The target was the bacterial sulfur reduction protein DsrE, and the binder was an antibody Fv made of a heavy and a light variable domain.

Target sequence: MDKTLAFIITKDKHINYIVGLVSAAAKKNYDIKIFIMDRGVFLTENDKFISIIKKNNIGNVSVCEYSCNVNGVSSRTKEFNYASQFENAKMINKLKKHDRIVLF

Starting design, heavy and light chains: VH: EVQLVQSGAEVKEPGSSVKVSCKASGGTYDNSFMSWVRQAPGQGLEWMGVIITRYNAANYAQKFQGRVTITADESTTTVYMELSSLRSDDTALYYCARQTLKEVSPSFGTIILDPWGQGTLVTVSS VL: AIRMTQSPSSLSASVGDRVTITCRASQSISKYLNWYQQKPGKAPKVLIYGASSLQSGVPSRFSGSGSGTDFTLTISRLQPEDFATYYCQQLTLTSASFGGGTKVEIK

A model of the two together, with the target as the first chain:
């Protein structure tokens, strides 16, 4: 079974490292899940980040809509799932013991 | 009932480090979010950071970034908070607390801190 | 970061009084606000979550209201065990902020 690698992105810093790790994980055939919250929501407006999501056909990108509202991020990108804080928490809680998480 | 039991009080010199432990009973370790909150004498509550215990993955308040390290030991169901480069204004009661999901309606839910540890007094002498 | 401003910082009241504590967020936080009670020498405990939902075991004399930036905790008939400090809190999975607290003292 493929292992899930989850990225929890809470900050708008270090975009090059985030892009590099996501790209490397895609080459290794991880099942990639991305959760974006707090100041991390500014990455949903970042062209480099959006490009790597599209390029690697990453379908599991969930964005906290509460964090968007608090940070004034009103744009929506069709590739991303905008969900409540509670819905994002439930999705993270369903990750399995053998899954891996990287937190930024 | 879930309980969080913290290590005992400590007296530290400025410039040193302190490591406070928080042991969970009742199986709360499995995919738990654990926060650390401190309270200086006569002052309010100040959030320091959170850890996802199963994955040893932590996030810190900007004020403490670079000085705080939160870790977890799944085998002992224990979380640790280490604060370095201590100064006198780090004198405080340090709490661990579990983040718990609370559903309000099918369309709305939130997160609370419950339960809390008993607190660990850290005194930084001058 | 979201700043939480509580008022008053302290108040004096008698048993039986109606007590109102307010909390203002620097930005809209919808209903993502919790209220905690802390007695001297004890850890805080949750009273109200999601602005208005009462935690199990908390007496019905406690109620919460508000949405957006302005929130209120009300104690309808103050009891001797209610003399404590009260904190509002905004919380996400990965961050939190507390109000400065409101100390409720016996008159």
């Amino acid at each position: 079974m493929d292992k899930t690698l989850a990225f929890i992105i809470t900050k708008d810093k270090h975009i090059n490292y985030i892009v590099g790790l996501v790209s490397a994980a895609a080459k290794k055939n991880y099942d990639i899940k991305i959760f974006i919250m707090d100041r991390g929501v500014f990455l949903t407006e970042n062209d480099k980040f959006i490009s790597i999501i599209k390029k690697n056909n990453i379908g599991n990108v969930s964005v906290c809509e509460y964090s968007c509202n608090v940070n004034g991020v009103s744009s929506r990108t069709k590739e991303f799932n905008y969900a409540s804080q509670f819905e994002n928490a439930k999705m993270i809680n369903k990750l399995k013991k053998h899954d891996r998480i990287v937190l930024f | 009932e879930v309980q969080l039991v913290q290590s005992g009080a400590e007296v530290k010199e400025p410039g040193s480090s302190v490591k406070v432990s928080c042991k969970a009973s009742g199986g709360t370790y499995d995919n738990s979010f654990m926060s650390w909150v401190r309270q200086a004498p006569g002052q309010g509550l100040e959030w320091m950071g959170v850890i996802i215990t199963r994955y040893n993955a932590a996030n810190y308040a900007q004020k403490f970034q670079g000085r705080v390290t939160i870790t977890a030991d799944e085998s002992t169901t224990t979380v640790y908070m280490e604060l370095s480069s201590l100064r006198s204004d780090d004198t405080a009661l340090y709490y661990c607390a579990r983040q718990t999901l609370k559903e309000v309606s099918p369309s709305f839910g939130t997160i609370i801190l419950d339960p809390w540890g008993q607190g660990t007094l850290v005194t930084v002498s001058s | 970061a979201i700043r939480m401003t509580q008022s008053p910082s302290s108040l004096s009241a008698s048993v039986g009084d109606r007590v109102t504590i307010t909390c203002r967020a620097s930005q809209s936080i919808s209903k993502y606000l919790n209220w905690y009670q802390q007695k001297p020498g004890k850890a805080p405990k949750v009273l109200i979550y999601g602005a208005s939902s009462l935690q199990s075991g908390v007496p019905s004399r406690f109620s919460g209201s508000g949405s957006g930036t302005d929130f209120t905790l009300t104690i309808s008939r103050l009891q001797p065990e209610d003399f404590a400090t009260y904190y509002c809190q905004q919380l996400t999975l990965t961050s939190a902020s507390f109000g400065g607290g409101t100390k409720v003292e016996i008159k």

Antibody residues are numbered sequentially along each chain as shown, not by an antibody numbering scheme. Every structure and every binding outcome described here was computed from modelled complexes; none was measured.

In the starting model, the two chains divided the target surface between them. The heavy chain covered one side. Phe33 in CDR-H1 packed on target Ile92, while the CDR-H2 residues Arg54 and Tyr55 used their side chains to hydrogen-bond to the target backbone around Leu95 and Lys96. Nearby, Ala57 and Asn59 packed on Leu103, and Asn59 also hydrogen-bonded to Lys11. In CDR-H3, Leu101 and Glu103 lay against Phe86, and Ile111 lay against Gln85.

The light chain covered the other side. Ile29, Tyr32 and Gln90 gathered around target Tyr66, Leu93 packed on Met37 and Ala89, and Thr92, Thr94 and Ser95 all hydrogen-bonded to Asp38. This design was the first incumbent. Each variant was compared with the incumbent of the moment and replaced it only if predicted to bind better.

**Variant 1: heavy T110I**

The substitution T110I in CDR-H3 of the heavy chain was expected to improve binding, and the variant became the incumbent. Thr110 had made only slight contact with target Phe86, and Ile110 touched it just as lightly. Elsewhere, light Leu93 gained packing on Asn88, while light Leu91 lost its backbone hydrogen bond to Gln85 and light Thr92 lost its packing there. The larger, fully apolar isoleucine may have suited the neighbourhood of Phe86 better than threonine, although the contacts themselves showed little change.

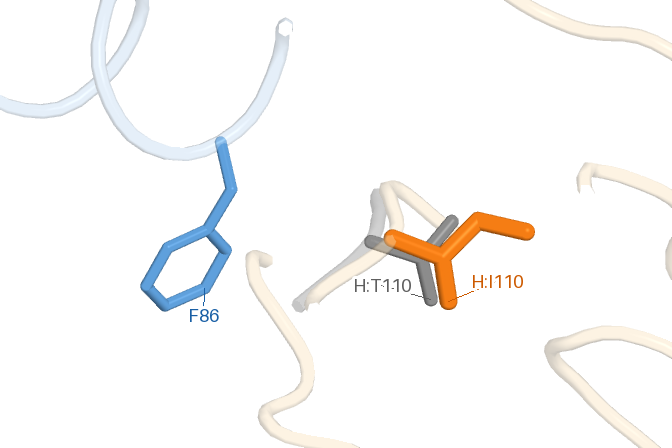
Heavy T110I beside target Phe86, with the old side chain in gray, the new one in orange and the target residue in blue. In every panel, a dashed line is a polar contact in that particular model; the text counts only contacts that most of the models share.

**Variant 2: heavy A58P, light Y32F and light L93G**

As a set, heavy A58P, light Y32F and light L93G was predicted to underperform the incumbent by a wide margin, and the incumbent stayed. Ala58 had brushed Leu103, Tyr32 had packed on Tyr66 and Gln85, and Leu93 had packed on Met37, Asn88 and Ala89. With all three changed, the model could no longer place the antibody reliably, so no new contacts could be read. Glycine has no side chain with which to replace leucine's packing, which may have contributed, but the three effects could not be separated.

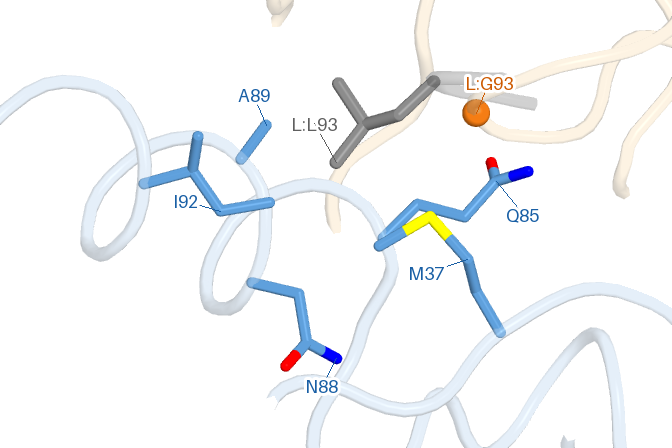
Light L93G, drawn with target Met37, Gln85, Asn88, Ala89 and Ile92.

**Variant 3: heavy N56R, heavy I111T and light A96T**

The combined mutation of heavy N56R, heavy I111T and light A96T was predicted to compromise affinity for the target severely, and it was not carried forward. Neither position 56 nor position 96 held a steady target contact before or after. Heavy Ile111 had touched Gln85 lightly, and Thr111 lost that contact. Heavy Arg54 also lost its hydrogen bond to the backbone of Leu95, and light Gln90 its packing on Tyr66, while light Gln27 gained a hydrogen bond to the backbone of Val70. The smaller, more polar threonine may have filled the site at 111 less well, but the set did not isolate it.

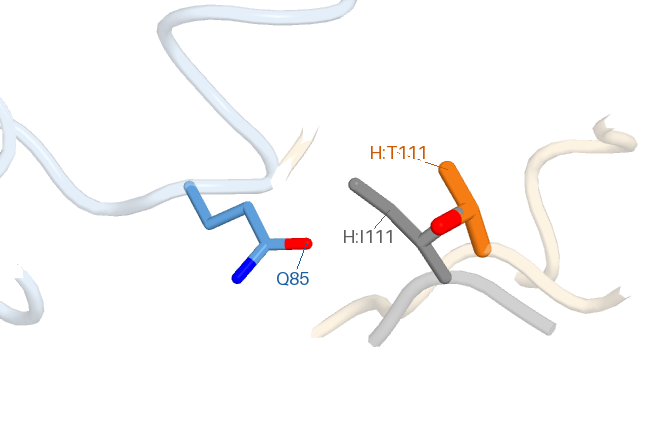
Heavy I111T beside target Gln85.

**Variant 4: light I29V, light T92F and light T94I**

With light I29V, T92F and T94I made together, binding to the target was likely to be much poorer, and the incumbent was kept. Ile29 had packed on Tyr66. Thr92 had packed there too and hydrogen-bonded to Asp38, while Thr94 had bonded to Asp38 and packed on Thr10 and Met37. The model of the variant gave no dependable placement. Phenylalanine and isoleucine cannot hydrogen-bond through their side chains, so the loss of two polar partners for the acidic Asp38 offers a plausible reason, though not a proven one.

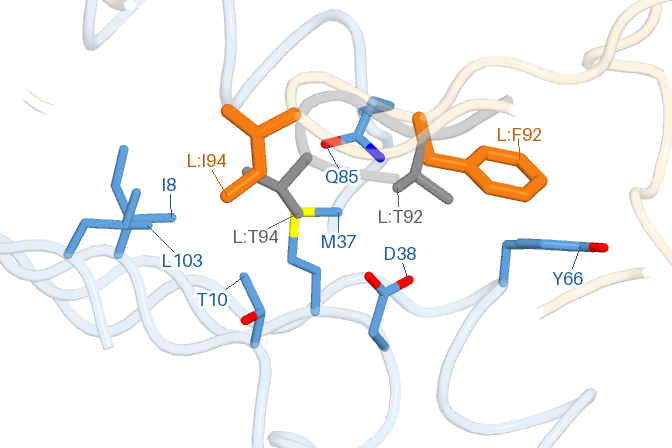
Light T92F and T94I, drawn with target Ile8, Thr10, Met37, Asp38, Tyr66, Gln85 and Leu103.

**Variant 5: light Q90Y**

Once light Q90Y was made, the interaction with the target was predicted to be badly undermined, and the substitution was dropped. It was tested alone, so the result belonged to this position. Gln90 had both packed on Tyr66 and hydrogen-bonded to it; Tyr90 kept the packing but lost the hydrogen bond. Light Thr94 also lost its packing on Met37, and Ser95 its hydrogen bond to Asp38. The bulkier tyrosine probably disturbed the neighbouring part of CDR-L3 as well as giving up the bond to Tyr66.

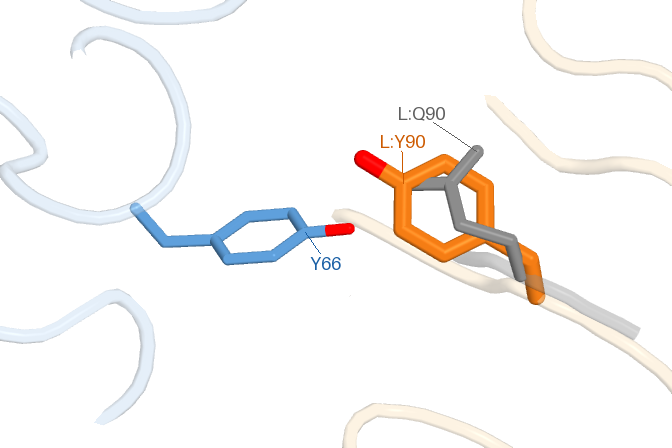
Light Q90Y against target Tyr66.

**Variant 6: heavy K102M**

Heavy K102M was expected to leave binding as it was, and the incumbent was retained. Lys102 in CDR-H3 had only grazed Phe86, and Met102 did the same. Exchanging a charged side chain for a flexible apolar one therefore appeared to matter little here, perhaps because the residue took so small a part in the interface.

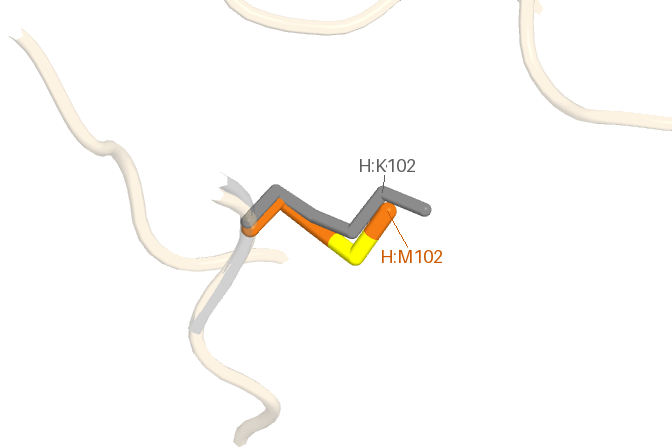
Heavy K102M, with no target residue close enough to be drawn.

**Variant 7: heavy I110T, heavy I111N and light Y32F**

The set of heavy I110T, heavy I111N and light Y32F was predicted to fall far short of the incumbent, which remained in place. I110T reversed the substitution carried forward from the first variant. Ile110 had lightly touched Phe86, Ile111 had lightly touched Gln85, and light Tyr32 had packed on Tyr66 and Gln85. No trustworthy arrangement of the complex emerged afterwards. Two adjacent apolar residues in CDR-H3 had become polar, which may have weakened that loop's fit, but Y32F changed at the same time.

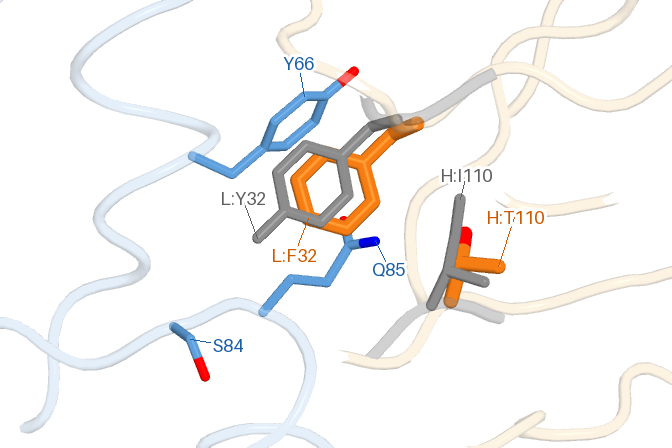
Heavy I110T and light Y32F, drawn with target Tyr66, Ser84 and Gln85.

**Variant 8: heavy L101M**

The heavy L101M mutation was predicted to spare affinity for the target, and the incumbent was kept. Leu101 had packed on Phe86 and Ala89, and Met101 packed on the same two residues. The two side chains are both apolar and similar in size, which probably explains why the exchange was tolerated.

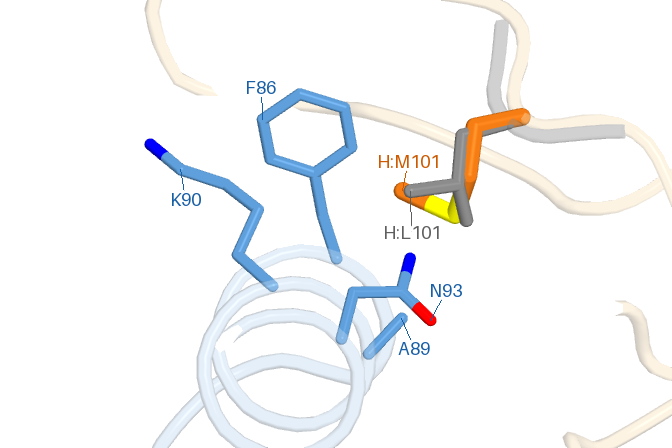
Heavy L101M, drawn with target Phe86, Ala89, Lys90 and Asn93.

**Variant 9: light I29Y, light T92N and light S95H**

With light I29Y, T92N and S95H in place, binding was likely to be far poorer, and none of the three was carried forward. Ile29 had packed on Tyr66, Thr92 had packed on Tyr66 and hydrogen-bonded to Asp38, and Ser95 had also bonded to Asp38. The new complex could not be modelled with any certainty. Asparagine and histidine can both form hydrogen bonds, so polarity alone did not rescue the set; the added bulk at all three positions may have been harder to accommodate.

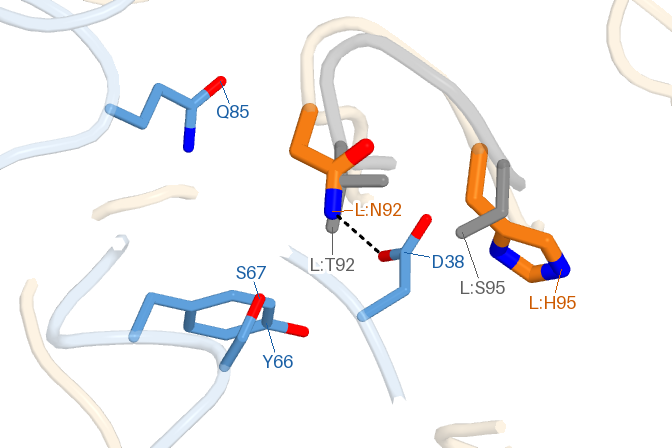
Light T92N and S95H, drawn with target Asp38, Tyr66, Ser67 and Gln85.

**Variant 10: light Y32F, light Q90A and light L91V**

Once light Y32F, Q90A and L91V were made, the interaction was predicted to be strongly undermined, and the incumbent stood. Phe32 packed on Tyr66 and Gln85 just as Tyr32 had. Val91 gained a backbone hydrogen bond to Gln85, and Gln27 gained both packing on Val70 and a hydrogen bond to its backbone. Ala90, however, kept no steady contact, whereas Gln90 had packed on and hydrogen-bonded to Tyr66. That loss was the likeliest reason, in keeping with the poor result of Q90Y alone.

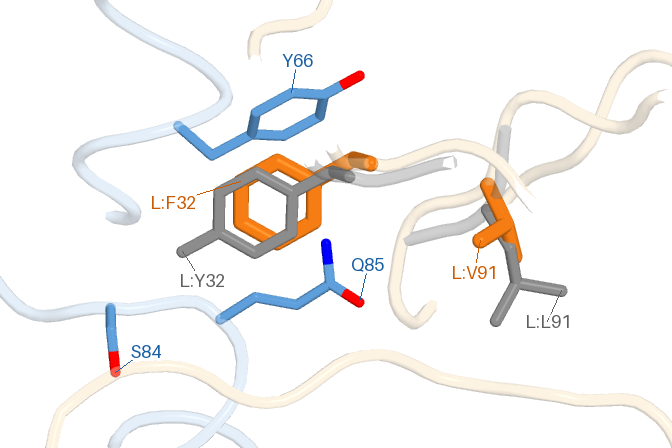
Light Y32F and L91V, drawn with target Tyr66, Ser84 and Gln85.

**Variant 11: heavy I52L, heavy K102Q and heavy I111T**

Heavy I52L, K102Q and I111T were together expected to weaken binding, and the incumbent was not replaced. Leu52 kept the light contacts that Ile52 had made with Ile8 and Ile101 and added a slight one with Ile92. Gln102 lost the faint contact with Phe86, while Thr111 still just reached Gln85. These small shifts did not account for the decline, and the set left its source open.

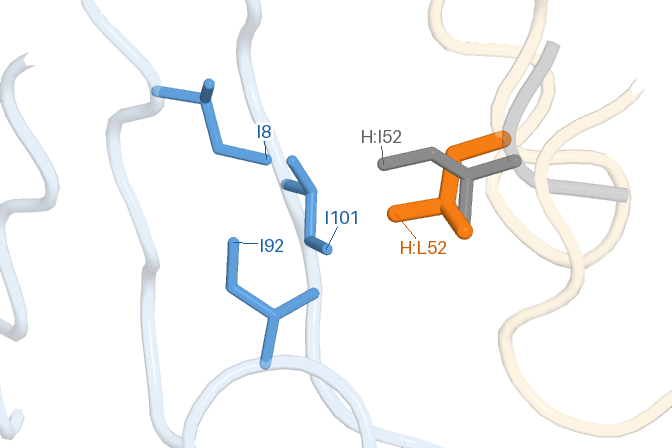
Heavy I52L, drawn with target Ile8, Ile92 and Ile101.

**Variant 12: heavy I52L, light I29V and light Y32R**

The set of heavy I52L, light I29V and light Y32R was predicted to underperform the incumbent heavily, and it was set aside. Leu52 packed on Ile92, and Val29 still packed on Tyr66. Arg32 also packed on Tyr66 but lost Tyr32's contact with Gln85. Heavy Asn31 gained hydrogen bonds to the backbones of Asn93 and Leu95, while Arg54 lost its own to Leu95. A charged arginine may have been costly to place in the contact around Tyr66, but no substitution was tested separately.

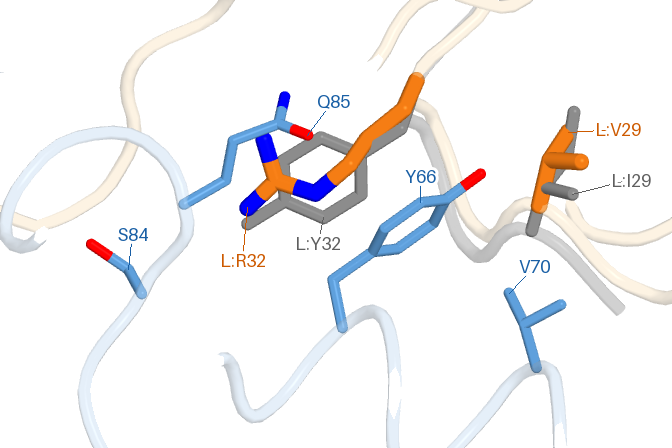
Light I29V and Y32R, drawn with target Tyr66, Val70, Ser84 and Gln85.

**Variant 13: heavy K102M, light Y32I and light L91N**

The combined mutation of heavy K102M, light Y32I and light L91N was predicted to boost affinity for the target, and all three substitutions entered the incumbent. Met102 grazed Phe86 as Lys102 had. Ile32 kept the packing on Tyr66 but gave up Gln85, while Asn91 made a backbone hydrogen bond to Gln85. Light Thr92 gained packing on Asp38, and Leu93 lost its packing on Asn88. Because K102M had made no difference alone, the gain more likely came from the light-chain pair, though their shares remained unknown.

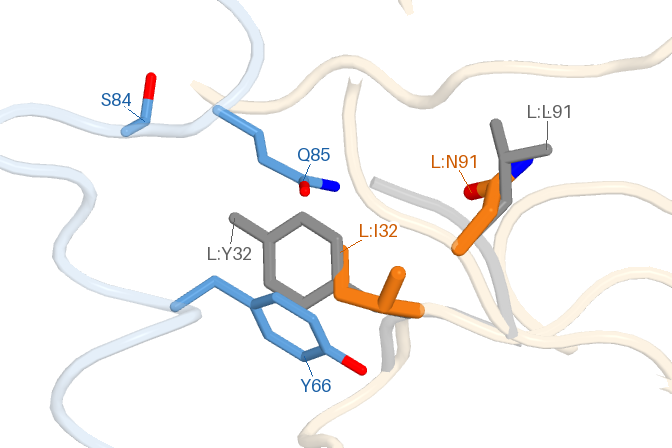
Light Y32I and L91N, drawn with target Tyr66, Ser84 and Gln85.

**Variant 14: heavy I110T, heavy I111E and light I32Y**

With heavy I110T, heavy I111E and light I32Y made, binding was likely to be much poorer, and the incumbent held. Two of these restored starting residues, Thr110 and Tyr32. Thr110 lost contact with Phe86, and Glu111 exchanged Ile111's light touch on Gln85 for one on Ala89. Tyr32 recovered packing on Gln85 alongside Tyr66. Light Leu93 gained packing on Ile92, but heavy Arg54 lost its hydrogen bond to Leu95. A negative charge in place of apolar Ile111 may have been unfavourable, although three changes were involved.

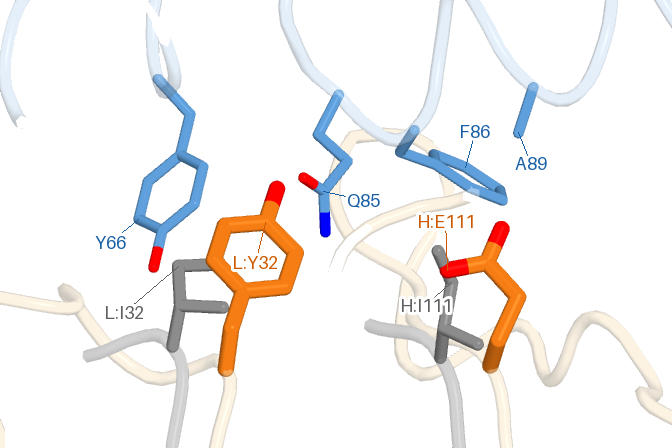
Heavy I111E and light I32Y, drawn with target Tyr66, Gln85, Phe86 and Ala89.

**Variant 15: heavy D30G**

Once heavy D30G was made, the interaction with the target was predicted to be preserved as in the incumbent, which was therefore retained. Neither Asp30 nor Gly30 in CDR-H1 held a steady target contact, consistent with the small effect. Arg54 lost its hydrogen bond to the backbone of Leu95, apparently without a net penalty.

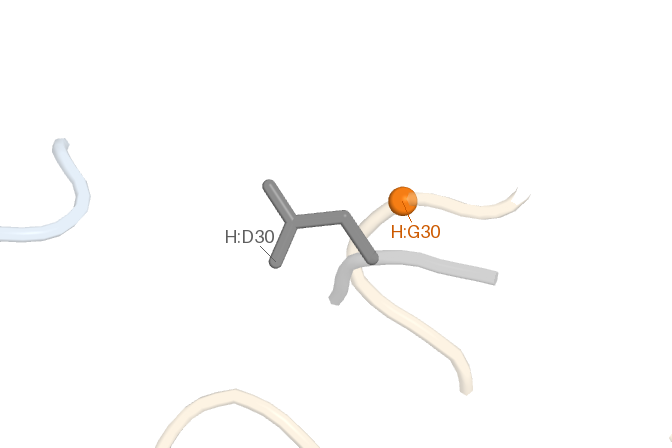
Heavy D30G, with no target residue close enough to be drawn.

**Variant 16: heavy D30G, heavy N31A and heavy T53P**

Heavy D30G, N31A and T53P were together expected to improve binding, and the set was carried forward. Asn31 had lightly touched Ile92 and Asn93; the smaller Ala31 touched only Asn93. Positions 30 and 53 had no steady contact before or after, and Arg54 again lost its hydrogen bond to Leu95. D30G had been neutral alone, so the gain presumably needed N31A, T53P or both. The contacts did not explain it.

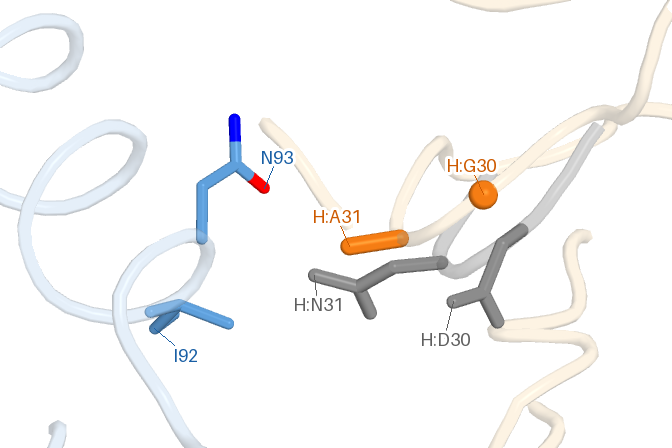
Heavy D30G and N31A, drawn with target Ile92 and Asn93.

**Variant 17: heavy A58P, heavy L101V and heavy G109P**

The set of heavy A58P, L101V and G109P was predicted to do far worse than the incumbent, which was left unchanged. Ala58 had brushed Leu103, Leu101 had packed on Phe86 and Ala89, and Gly109 had lightly touched Phe86. The resulting model did not settle on a credible placement. Proline restricts the backbone, so introducing it at two loop positions may have been disruptive, but the smaller Val101 could also have contributed.

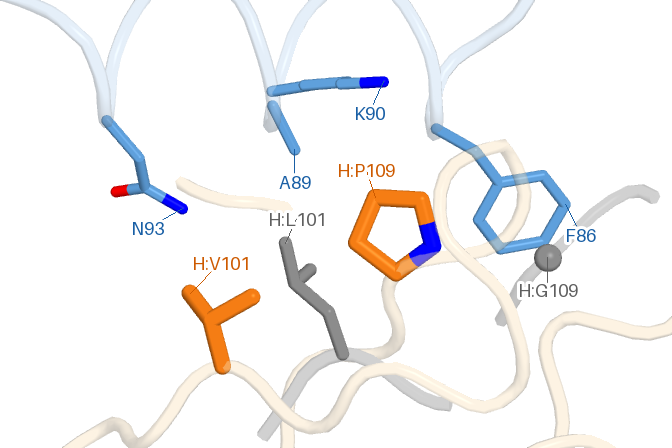
Heavy L101V and G109P, drawn with target Phe86, Ala89, Lys90 and Asn93.

**The final design and what the target favored**

The best design overall was the sixteenth variant. It carried heavy D30G, N31A, T53P, K102M and T110I with light Y32I and L91N, and was predicted to bind far better than the starting design.

Final design, heavy and light chains: VH: EVQLVQSGAEVKEPGSSVKVSCKASGGTYGASFMSWVRQAPGQGLEWMGVIIPRYNAANYAQKFQGRVTITADESTTTVYMELSSLRSDDTALYYCARQTLMEVSPSFGIIILDPWGQGTLVTVSS VL: AIRMTQSPSSLSASVGDRVTITCRASQSISKILNWYQQKPGKAPKVLIYGASSLQSGVPSRFSGSGSGTDFTLTISRLQPEDFATYYCQQNTLTSASFGGGTKVEIK

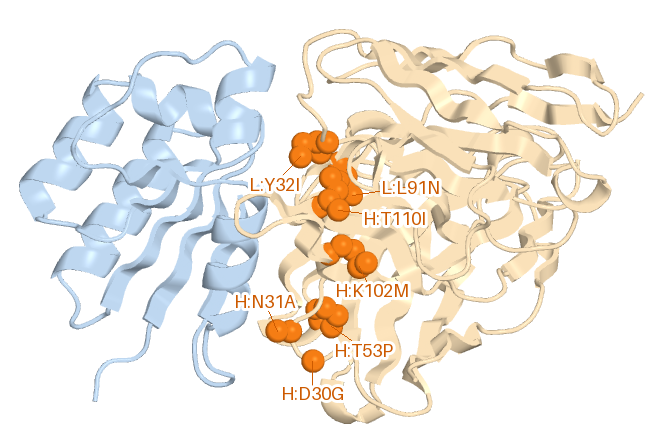
The whole final complex, with the target in pale blue, the antibody in pale orange and the side chains that differ from the start as orange spheres.

The predictions favored a binder that joined an apolar heavy-chain contact to a more polar light-chain one. Around target Phe86 and Ala89, heavy position 101 called for a sizeable apolar side chain, leucine or methionine. Isoleucine was favored at heavy 110, where it helped alone and where both sets restoring threonine fared badly. Isoleucine also seemed the safer choice at heavy 111, since every set that introduced threonine, asparagine or glutamate there did worse, though never in isolation.

On the light chain, Gln90 was the clearest requirement. It packed on and hydrogen-bonded to Tyr66, and tyrosine alone was predicted to be strongly harmful. Beside it, isoleucine at position 32 belonged to a successful set, while phenylalanine and arginine appeared only in failing ones, so that preference remained tentative. Around Asp38, small hydroxyl-bearing residues at 92, 94 and 95 were best kept, as the sets replacing them fared poorly.

In CDR-H2, Tyr55 and Asn59 kept their hydrogen bonds to the target in the final model and were never varied. The Arg54 bond to Leu95 appeared dispensable, since it was absent from both a neutral and an improved variant. Proline at heavy 58 was best avoided, having appeared in two failing sets, whereas proline at 53 was compatible with improvement. Heavy positions 30 and 102 tolerated change and offered little leverage alone.